Nanobody variants against a Xanthomonadaceae heavy-metal-associated domain-containing protein

The target is a heavy-metal-associated domain-containing protein from Xanthomonadaceae.

Target sequence: MEFHVRASRPLPPLAIIEDALLAFDPASVVDLDLVQGLRVNAAIDAAQLVELLNGVGGHVLPDEVEQQPSVCCGGCSG

Starting nanobody sequence: QVQLQESGGGLVQPGGSLRLSCAASGFTFGRYVDSWVRQAPGEGREWVSVITARRDYTYYVDSVKGRFTIARDNVKNTLYLLMDSLKSDDTAVYYCAKLRISAGGGIYKYWGQGTQVTVSS

Computed backbone of the complex, before any changes:
């Protein structure tokens, strides 16, 4: 599943978020996009993603997490 | 059931140093993100420092960078926060927090009871 997180408050550093996501799903991919915000591709649901982000210092609201259609294949982001 | 107990808080003069400890017991299998969180009177909780589950990366809020050091002893199941050059703005209750992450499973949060740090002359 792919998510875009456009938090109104600063997120923790990407390395912290990536480490936590890889602990949950070793195949996860995460990056920061200037327009779309934090982009997450992982085997996680939206509620768990919010809990994970807020568990590492984020201030993310559930409404700030937007699940994308499940169309992206591996390698789409490089 | 994971239980966390903080210690090492107290009253210290500006410019002083403290070492906080967080002893953990009742661990369940999993990967943990360890953090120190503080709450000043009348304010929300602020993540001070984090040490990651997989690669032991460390993070510090800008206001404490260069002054605080997080360390983890996995043999003793103890988390430390070494605080140097303390300022009055560092006055808060400091909590130990653990986020347990199970691959393909749950995400669980555990909190200690807190230890008071007061920086005053």
């Amino acid at each position: 599943m792919e998510f875009h997180v456009r938090a109104s408050r600063p997120l923790p550093p990407l390395a912290i978020i990536e480490d936590a996501l890889l602990a949950f799903d070793p195949a996860s991919v995460v990056d920061l996009d200037l327009v779309q915000g934090l982009r997450v591709n992982a085997a996680i649901d939206a509620a768990q993603l919010v809990e994970l982000l807020n568990g590492v210092g984020g201030h993310v609201l559930p409404d700030e997490v937007e699940q994308q259609p499940s169309v992206c294949c591996g390698g789409c982001s490089g | 059931q994971v239980q966390l107990q903080e210690s090492g808080g107290g009253l210290v003069q500006p410019g002083g140093s403290l070492r906080l400890s967080c002893a953990a017991s009742g661990f369940t299998f999993g990967r943990y993100v360890d953090s120190w969180v503080r709450q000043a009177p009348g304010e929300g909780r602020e993540w001070v420092s984090v040490i990651t589950a997989r690669r032991d990366y460390t993070y510090y809020v800008d206001s404490v960078k260069g002054r605080f050091t997080i360390a983890r002893d996995n043999v003793k199941n103890t988390l430390y926060l070494l605080m140097d050059s303390l300022k009055s703005d560092d006055t808060a209750v400091y909590y130990c927090a653990k986020l347990r992450i199970s691959a393909g499973g749950g995400i669980y949060k555990y909190w200690g009871q807190g230890t008071q740090v007061t920086v005053s002359s």

All structures and binding changes described here are computational predictions, not experimental observations.

1. The first variant combines R31F, R55N and I107E. In the starting nanobody, R31 in CDR1 rests against target A23, R55 in CDR2 makes a backbone hydrogen bond to target D19, and I107 in CDR3 lies against target F24, Q48 and L52. Predicted binding is greatly reduced, and the start remains the running best. The variant cannot be placed reliably on the target. A charged glutamate beside phenylalanine and leucine is a plausible cause, but the three replacements cannot be judged separately.

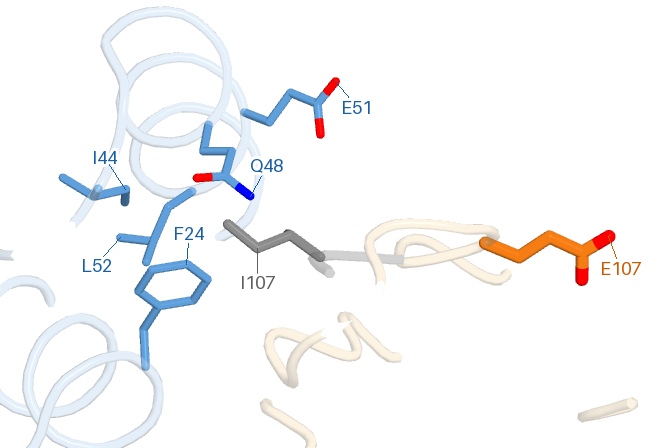
I107E near target F24, Q48 and L52, with the variant laid onto the earlier design's pose, the old side chain gray, the new one orange and target residues blue. These views use one predicted model apiece and draw its polar contacts as dashes; the text counts only contacts that most of the models share.

2. Y59F removes the hydroxyl from a CDR2 tyrosine that touches target P13 and I16. Predicted binding is essentially unchanged, so the tyrosine stays. F59 meets target A15 and I16, while binder Y57 loses its contact with A15. The hydroxyl seems to add little on this nonpolar patch.

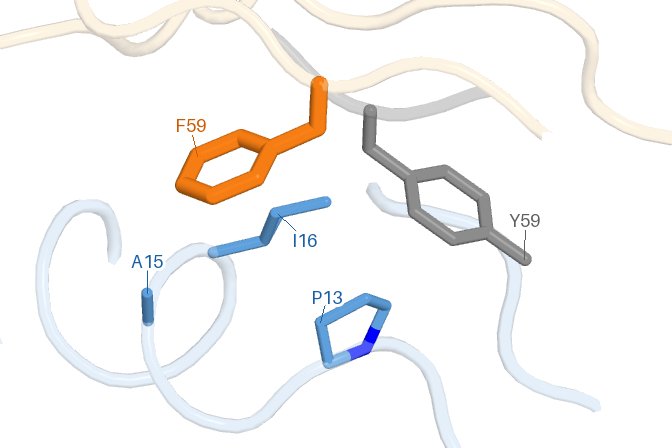
Y59F beside target P13, A15 and I16.

3. R54I replaces a CDR2 arginine that lies against target D19, L22 and A23 and hydrogen-bonds to D19 through its backbone. This variant is a much better predicted binder and becomes the running best. I54 keeps all those contacts, and neighboring binder R55 gains salt bridges with target E18 and D19, plus a hydrogen bond to the backbone of target A15. A hydrophobic side chain probably suits L22 and A23 better, and removing an adjacent positive charge may help R55 settle against the acidic residues.

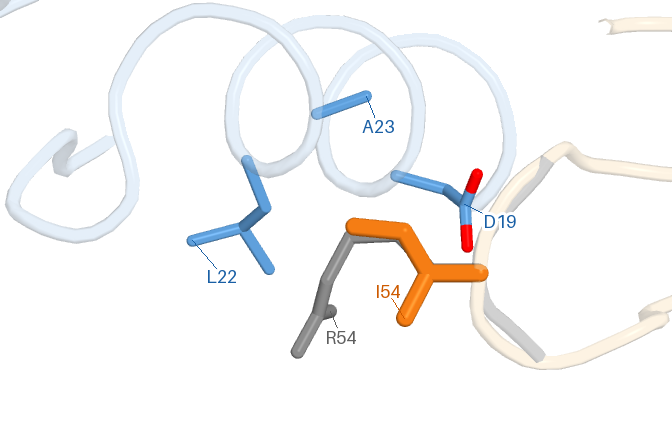
R54I with target D19, L22 and A23.

4. Y59P puts proline in place of the tyrosine that rests on target P13 and I16. The modelled interface deteriorates sharply, and the replacement is dropped. No dependable binding arrangement emerges. Proline removes the aromatic ring, restricts the backbone and lacks an amide hydrogen, so it may disturb both the contact and the shape of CDR2.

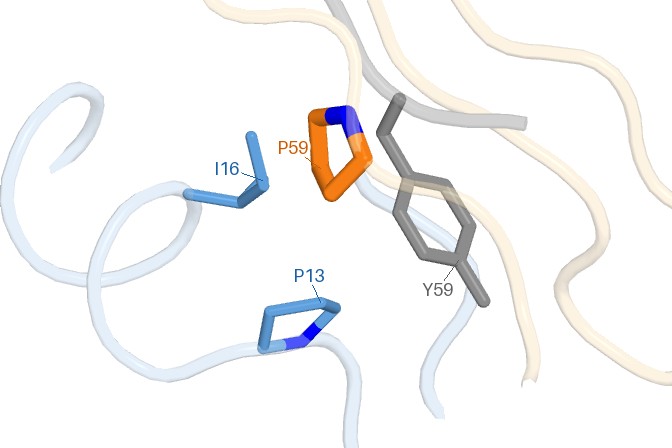
Y59P near target P13 and I16.

5. A103P changes a CDR3 alanine that only grazes target A23 and F24. Predicted binding stays about level, and the running best keeps alanine. Proline grazes the same residues, while binder K109 loses its contact with target E51. This peripheral loop position appears able to accept a more rigid residue without profiting from it.

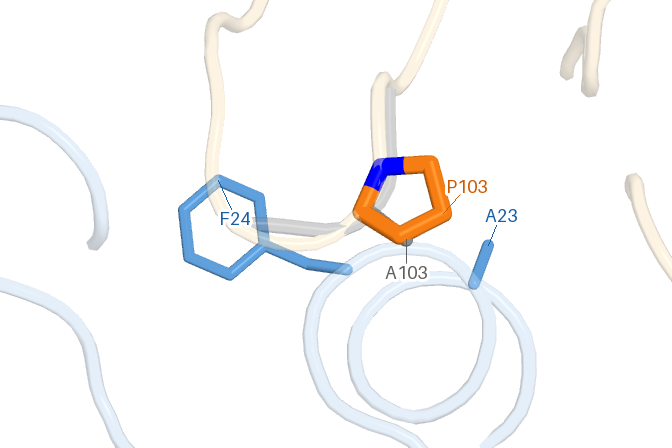
A103P beside target A23 and F24.

6. Y59E exchanges the aromatic ring against target P13 and I16 for an acidic side chain. It is predicted to impair binding and is not kept. E59 still reaches both residues. Elsewhere, binder W47 loses target V56, and binder K109 trades its contact with target E51 for a hydrogen bond to the backbone of target G55. A carboxylate is probably a poorer partner for this nonpolar patch than the ring of tyrosine or phenylalanine.

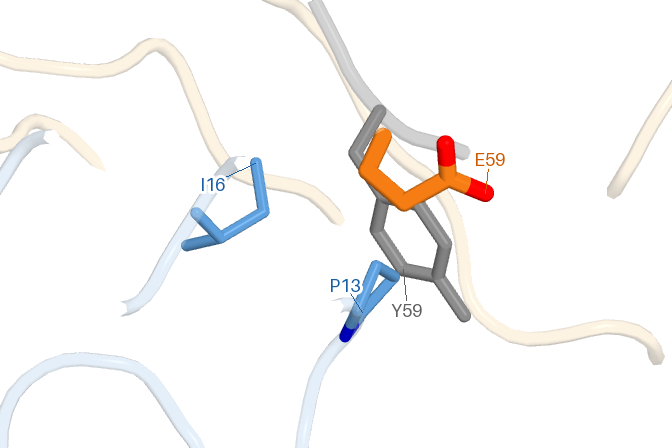
Y59E with target P13 and I16.

7. This variant carries A53W, I54L and K109L. In CDR2, the backbones of A53 and I54 bond to target D19, and I54 also lies against D19, L22 and A23; in CDR3, K109 touches target E51. Predicted binding is much weaker, and the running best stands. W53 and L54 both lose their backbone bonds, L54 touches only D19, and L109 meets target G55. Binder R55 also loses its bond to target A15. The bulky tryptophan may push CDR2 off the target helix, although this variant cannot assign the blame.

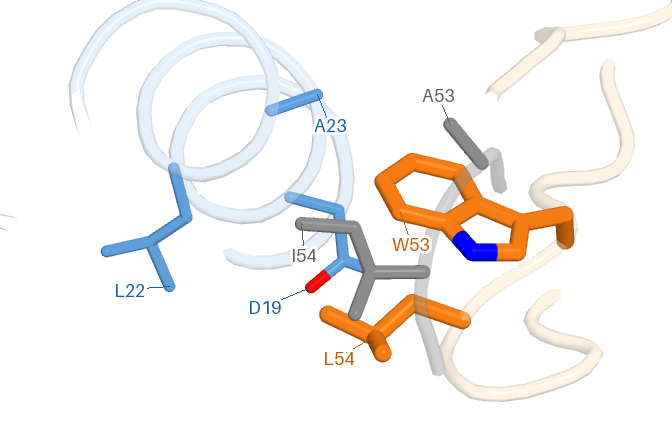
I54L and A53W near target D19, L22 and A23.

8. K109L now comes alone, replacing the lysine that touches target E51. Predicted binding is improved, and this becomes the running best, carrying R54I as well. L109 rests against target G55 instead. Glycine has no side chain, so it leaves an exposed stretch of helix that leucine may cover well. The loss in variant 7 therefore probably comes from its CDR2 replacements.

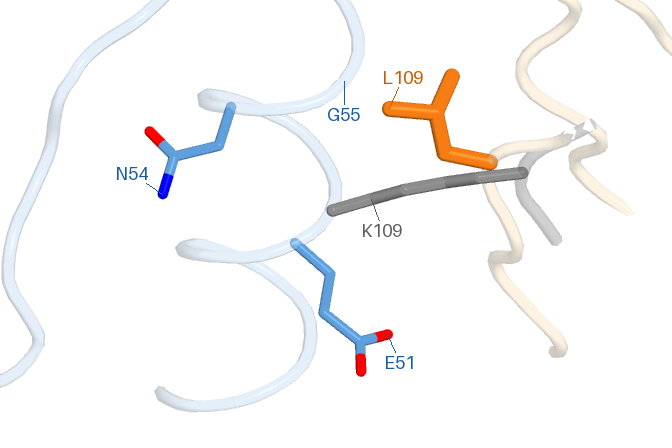
K109L with target E51, N54 and G55.

9. R31K swaps one positive side chain for another where CDR1 meets target A23. There is no appreciable change in predicted binding, and arginine is retained. Lysine makes the same contact, which suggests that arginine's guanidinium group has no special role here.

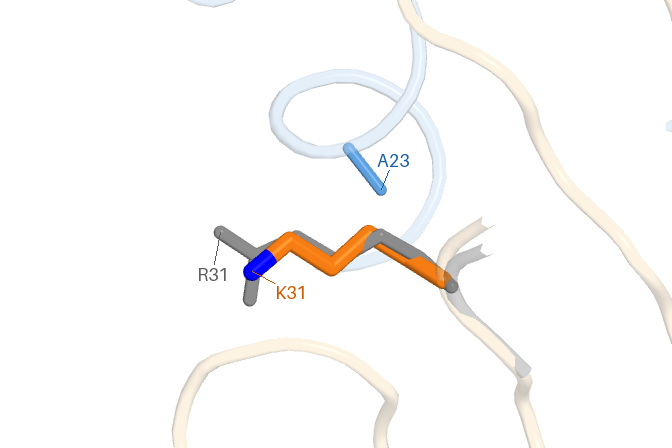
R31K beside target A23.

10. R55E reverses the charge of the CDR2 residue that forms salt bridges with target E18 and D19 and bonds to the backbone of target A15. The variant is a poorer predicted binder and is set aside. E55 keeps only its backbone hydrogen bond to D19. The likely cost is twofold: favorable charge pairs disappear, and a negative side chain now sits near an acidic part of the target.

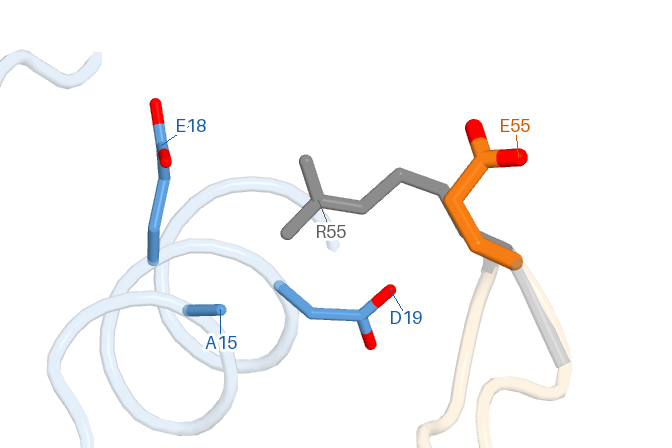
R55E near target A15, E18 and D19.

11. A53M, I54L and Y59H all alter CDR2. In the running best, A53 and I54 make backbone bonds to target D19, I54 also covers target L22 and A23, and Y59 touches target A15 and I16. Predicted binding is greatly reduced, so none is carried forward. M53 has no lasting target contact, whereas L54 keeps the isoleucine's contacts and H59 meets target P13 and I16. Binder Y57 picks up D19. The lost backbone bond casts suspicion on position 53, without clearing the other replacements.

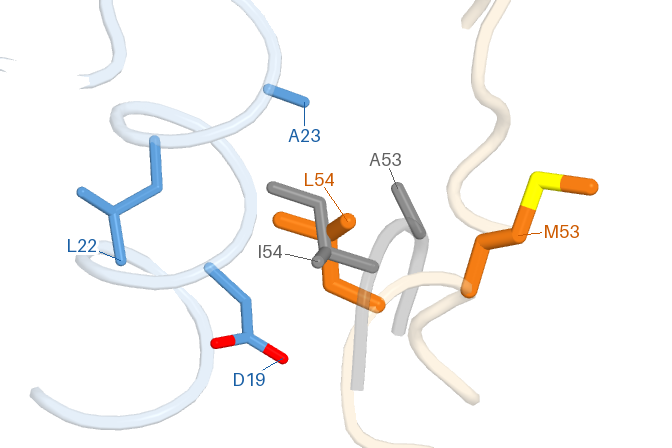
I54L and A53M with target D19, L22 and A23.

12. I54S puts a small polar residue where isoleucine lies against target D19, L22 and A23. The modelled interface deteriorates, and isoleucine stays. Serine keeps the backbone bond to D19 and adds another hydrogen bond to it, but gives up the nonpolar contacts. Binder T52 loses its hydrogen bond to D19, and binder R55 loses its backbone bond to D19 and its salt bridge with target E18. The new bond apparently cannot make up for the lost packing and the loosened neighbors.

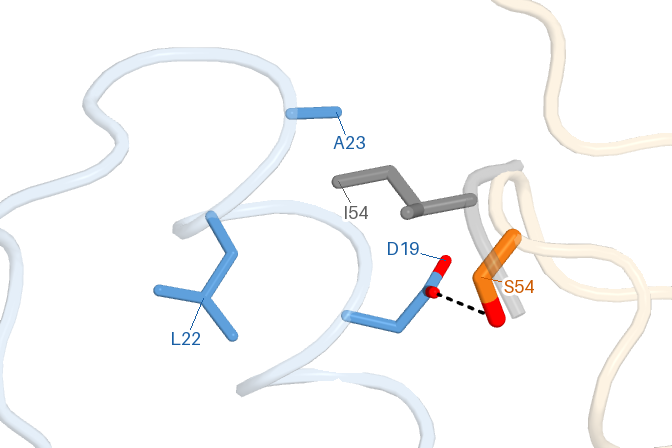
I54S beside target D19, L22 and A23.

13. I54W places a large aromatic side chain at the same site, facing target D19, L22 and A23. Predicted binding is about the same, leaving the running best in place. W54 preserves the isoleucine's contacts and extends to target P26, while binder G105 loses its backbone bond to target Q48. Position 54 seems to have room for bulk, with hydrophobic character mattering more than exact shape.

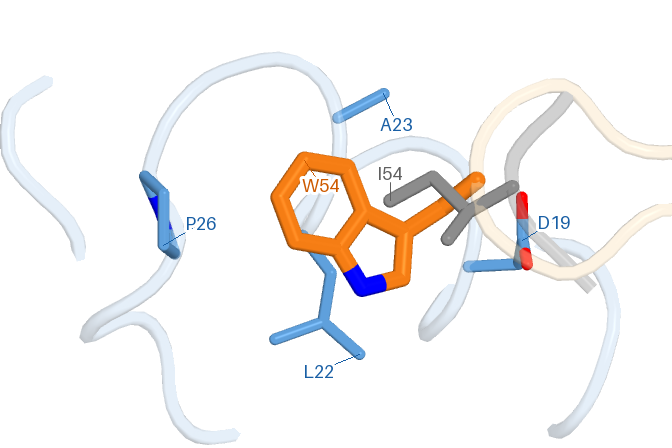
I54W with target D19, L22, A23 and P26.

14. T52S, I54S and L109T come together. T52 in CDR2 touches target I16 and hydrogen-bonds to target D19, I54 covers target D19, L22 and A23, and L109 rests on target G55. The combination is predicted to impair binding and is not kept. S52 holds D19 but loses I16, S54 again trades packing for a hydrogen bond, and T109 bonds to target E51. Binder R55 suffers the same losses as in variant 12, though binder Y57 and L99 gain contacts with target D19 and L52, respectively. I54S could account for the decline alone, leaving the other two effects uncertain.

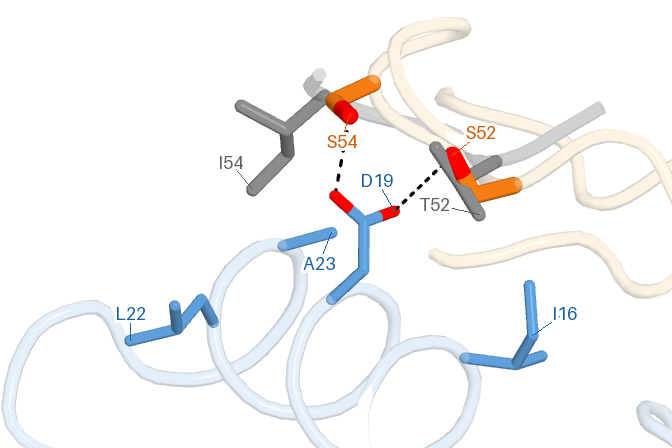
I54S and T52S near target I16, D19, L22 and A23.

15. D34T, A53W and I107L change one residue in each CDR. Binder D34 has no stable target contact, A53 makes its backbone bond to target D19, and I107 lies against target F24, Q48, E51 and L52. This is a much poorer predicted binder, and the running best holds. T34 remains out of contact and L107 keeps the same partners, but W53 loses the D19 bond and rests on target A23. Binder R31 gains a bond to the backbone of A23, and binder L109 leaves target G55. A larger residue at 53 is again a plausible cause, though not an isolated one.

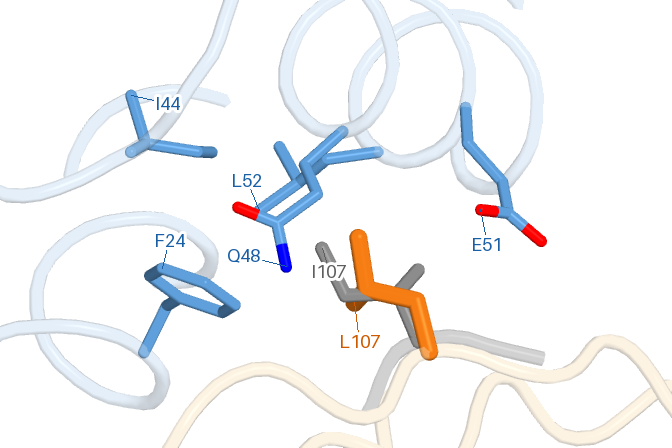
I107L with target F24, I44, Q48, E51 and L52.

16. A53W and I107L now accompany F29D. F29 in CDR1 makes no sustained target contact, while A53 bonds to target D19 and I107 sits on the patch around target F24 and L52. Predicted binding is far weaker, and the variant is discarded. W53 only brushes target A23, both it and I54 lose their backbone bonds to D19, and L107 loses target E51. New contacts from binder R31, V33 and Y57 evidently do not compensate. D29 stays off the target, so any harm from it would presumably be indirect, perhaps through the shape of CDR1.

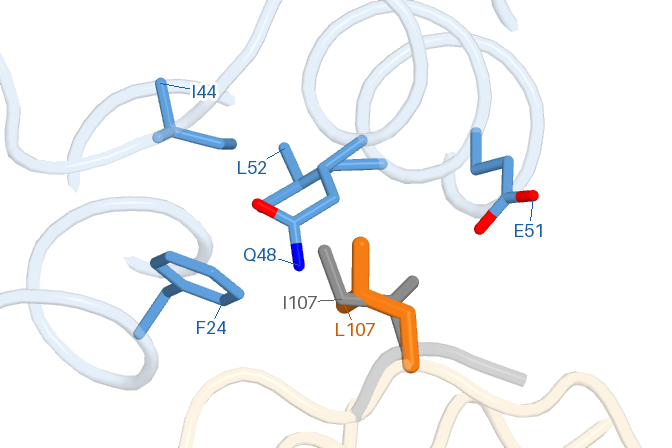
I107L in this variant, among target F24, I44, Q48, E51 and L52.

17. S102I, G105K and G106S all fall in CDR3. S102 and G106 have no consistent target contact, and G105 makes a backbone hydrogen bond to target Q48. Predicted binding is stronger, and all three enter the running best. K105 keeps the bond, I102 lightly touches target F24, and S106 grazes F24 and Q48. These faint contacts do not really explain the gain. Replacing two flexible glycines may steady the loop, but no single replacement can be credited.

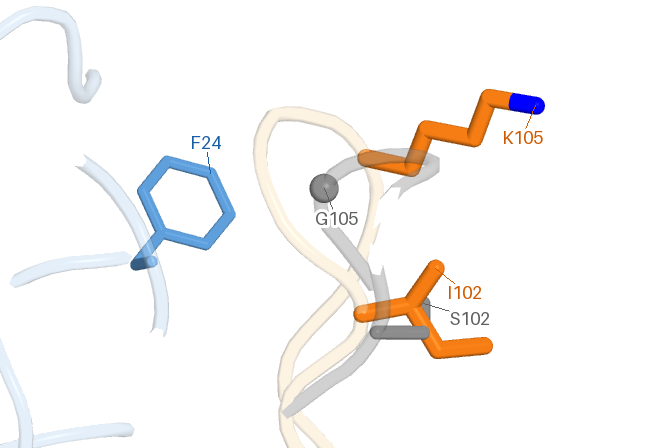
G105K and S102I beside target F24.

18. A53H alone replaces the CDR2 alanine whose backbone bonds to target D19. The modelled interface deteriorates severely, and alanine is retained. H53 loses the bond and scarcely reaches D19, and binder I54 no longer packs against that residue. This single replacement supports what the tryptophan and methionine combinations suggest: position 53 probably must be small for CDR2 to sit close to the helix.

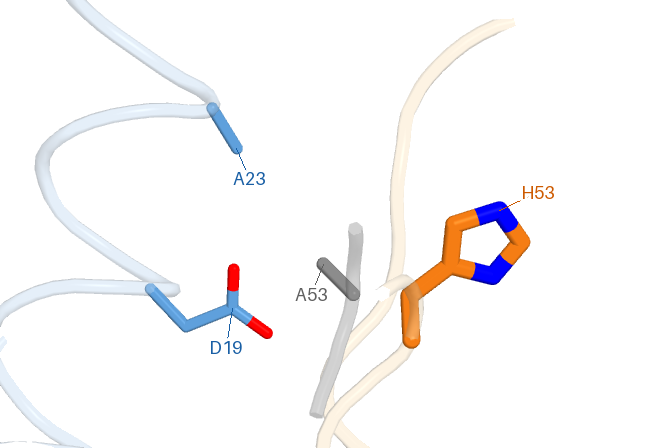
A53H near target D19 and A23.

The best design overall is variant 17, which carries R54I, S102I, G105K, G106S and K109L. Its predicted binding is much stronger than that of the start, and its interface is modelled with confidence.

Final nanobody sequence: QVQLQESGGGLVQPGGSLRLSCAASGFTFGRYVDSWVRQAPGEGREWVSVITAIRDYTYYVDSVKGRFTIARDNVKNTLYLLMDSLKSDDTAVYYCAKLRIIAGKSIYLYWGQGTQVTVSS

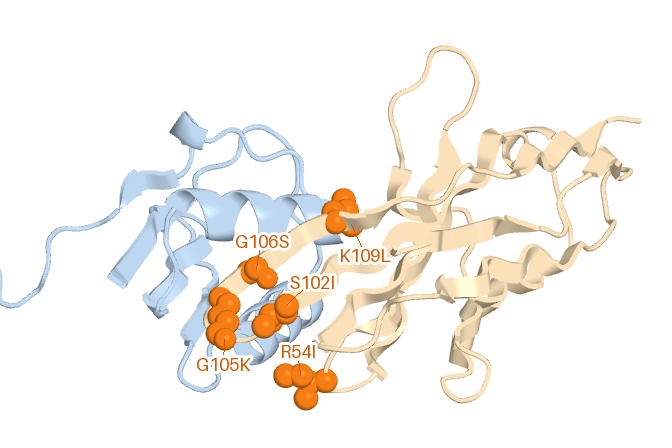
The whole final complex, with the target pale blue, the binder pale orange and the side chains that differ from the start as orange spheres.

Against this target, the predictions favor a CDR2 that fits closely around target D19, hydrogen-bonding to it through T52 and the backbones of binder residues 53 to 55. They favor a small alanine at 53, a hydrophobic isoleucine or tryptophan at 54 against target L22 and A23, and a positive arginine at 55 near target E18. At binder position 59, tyrosine or phenylalanine suits the nonpolar surface around target I16.

In CDR3, the favored design places I101 and I107 against target F24, makes backbone bonds from G104 to F24 and from K105 to target Q48, and uses leucine rather than lysine at 109, joining binder W47 and L99 around target G55. Binder I102, K105 and S106 are supported only as a set, while lysine at 31 and proline at 103 make little predicted difference.

The predictions argue against bulky residues at binder position 53, arginine or serine at 54, glutamate at 55, and glutamate or proline at 59. Glutamate at 107 also looks unfavorable, although that inference rests on a combined variant.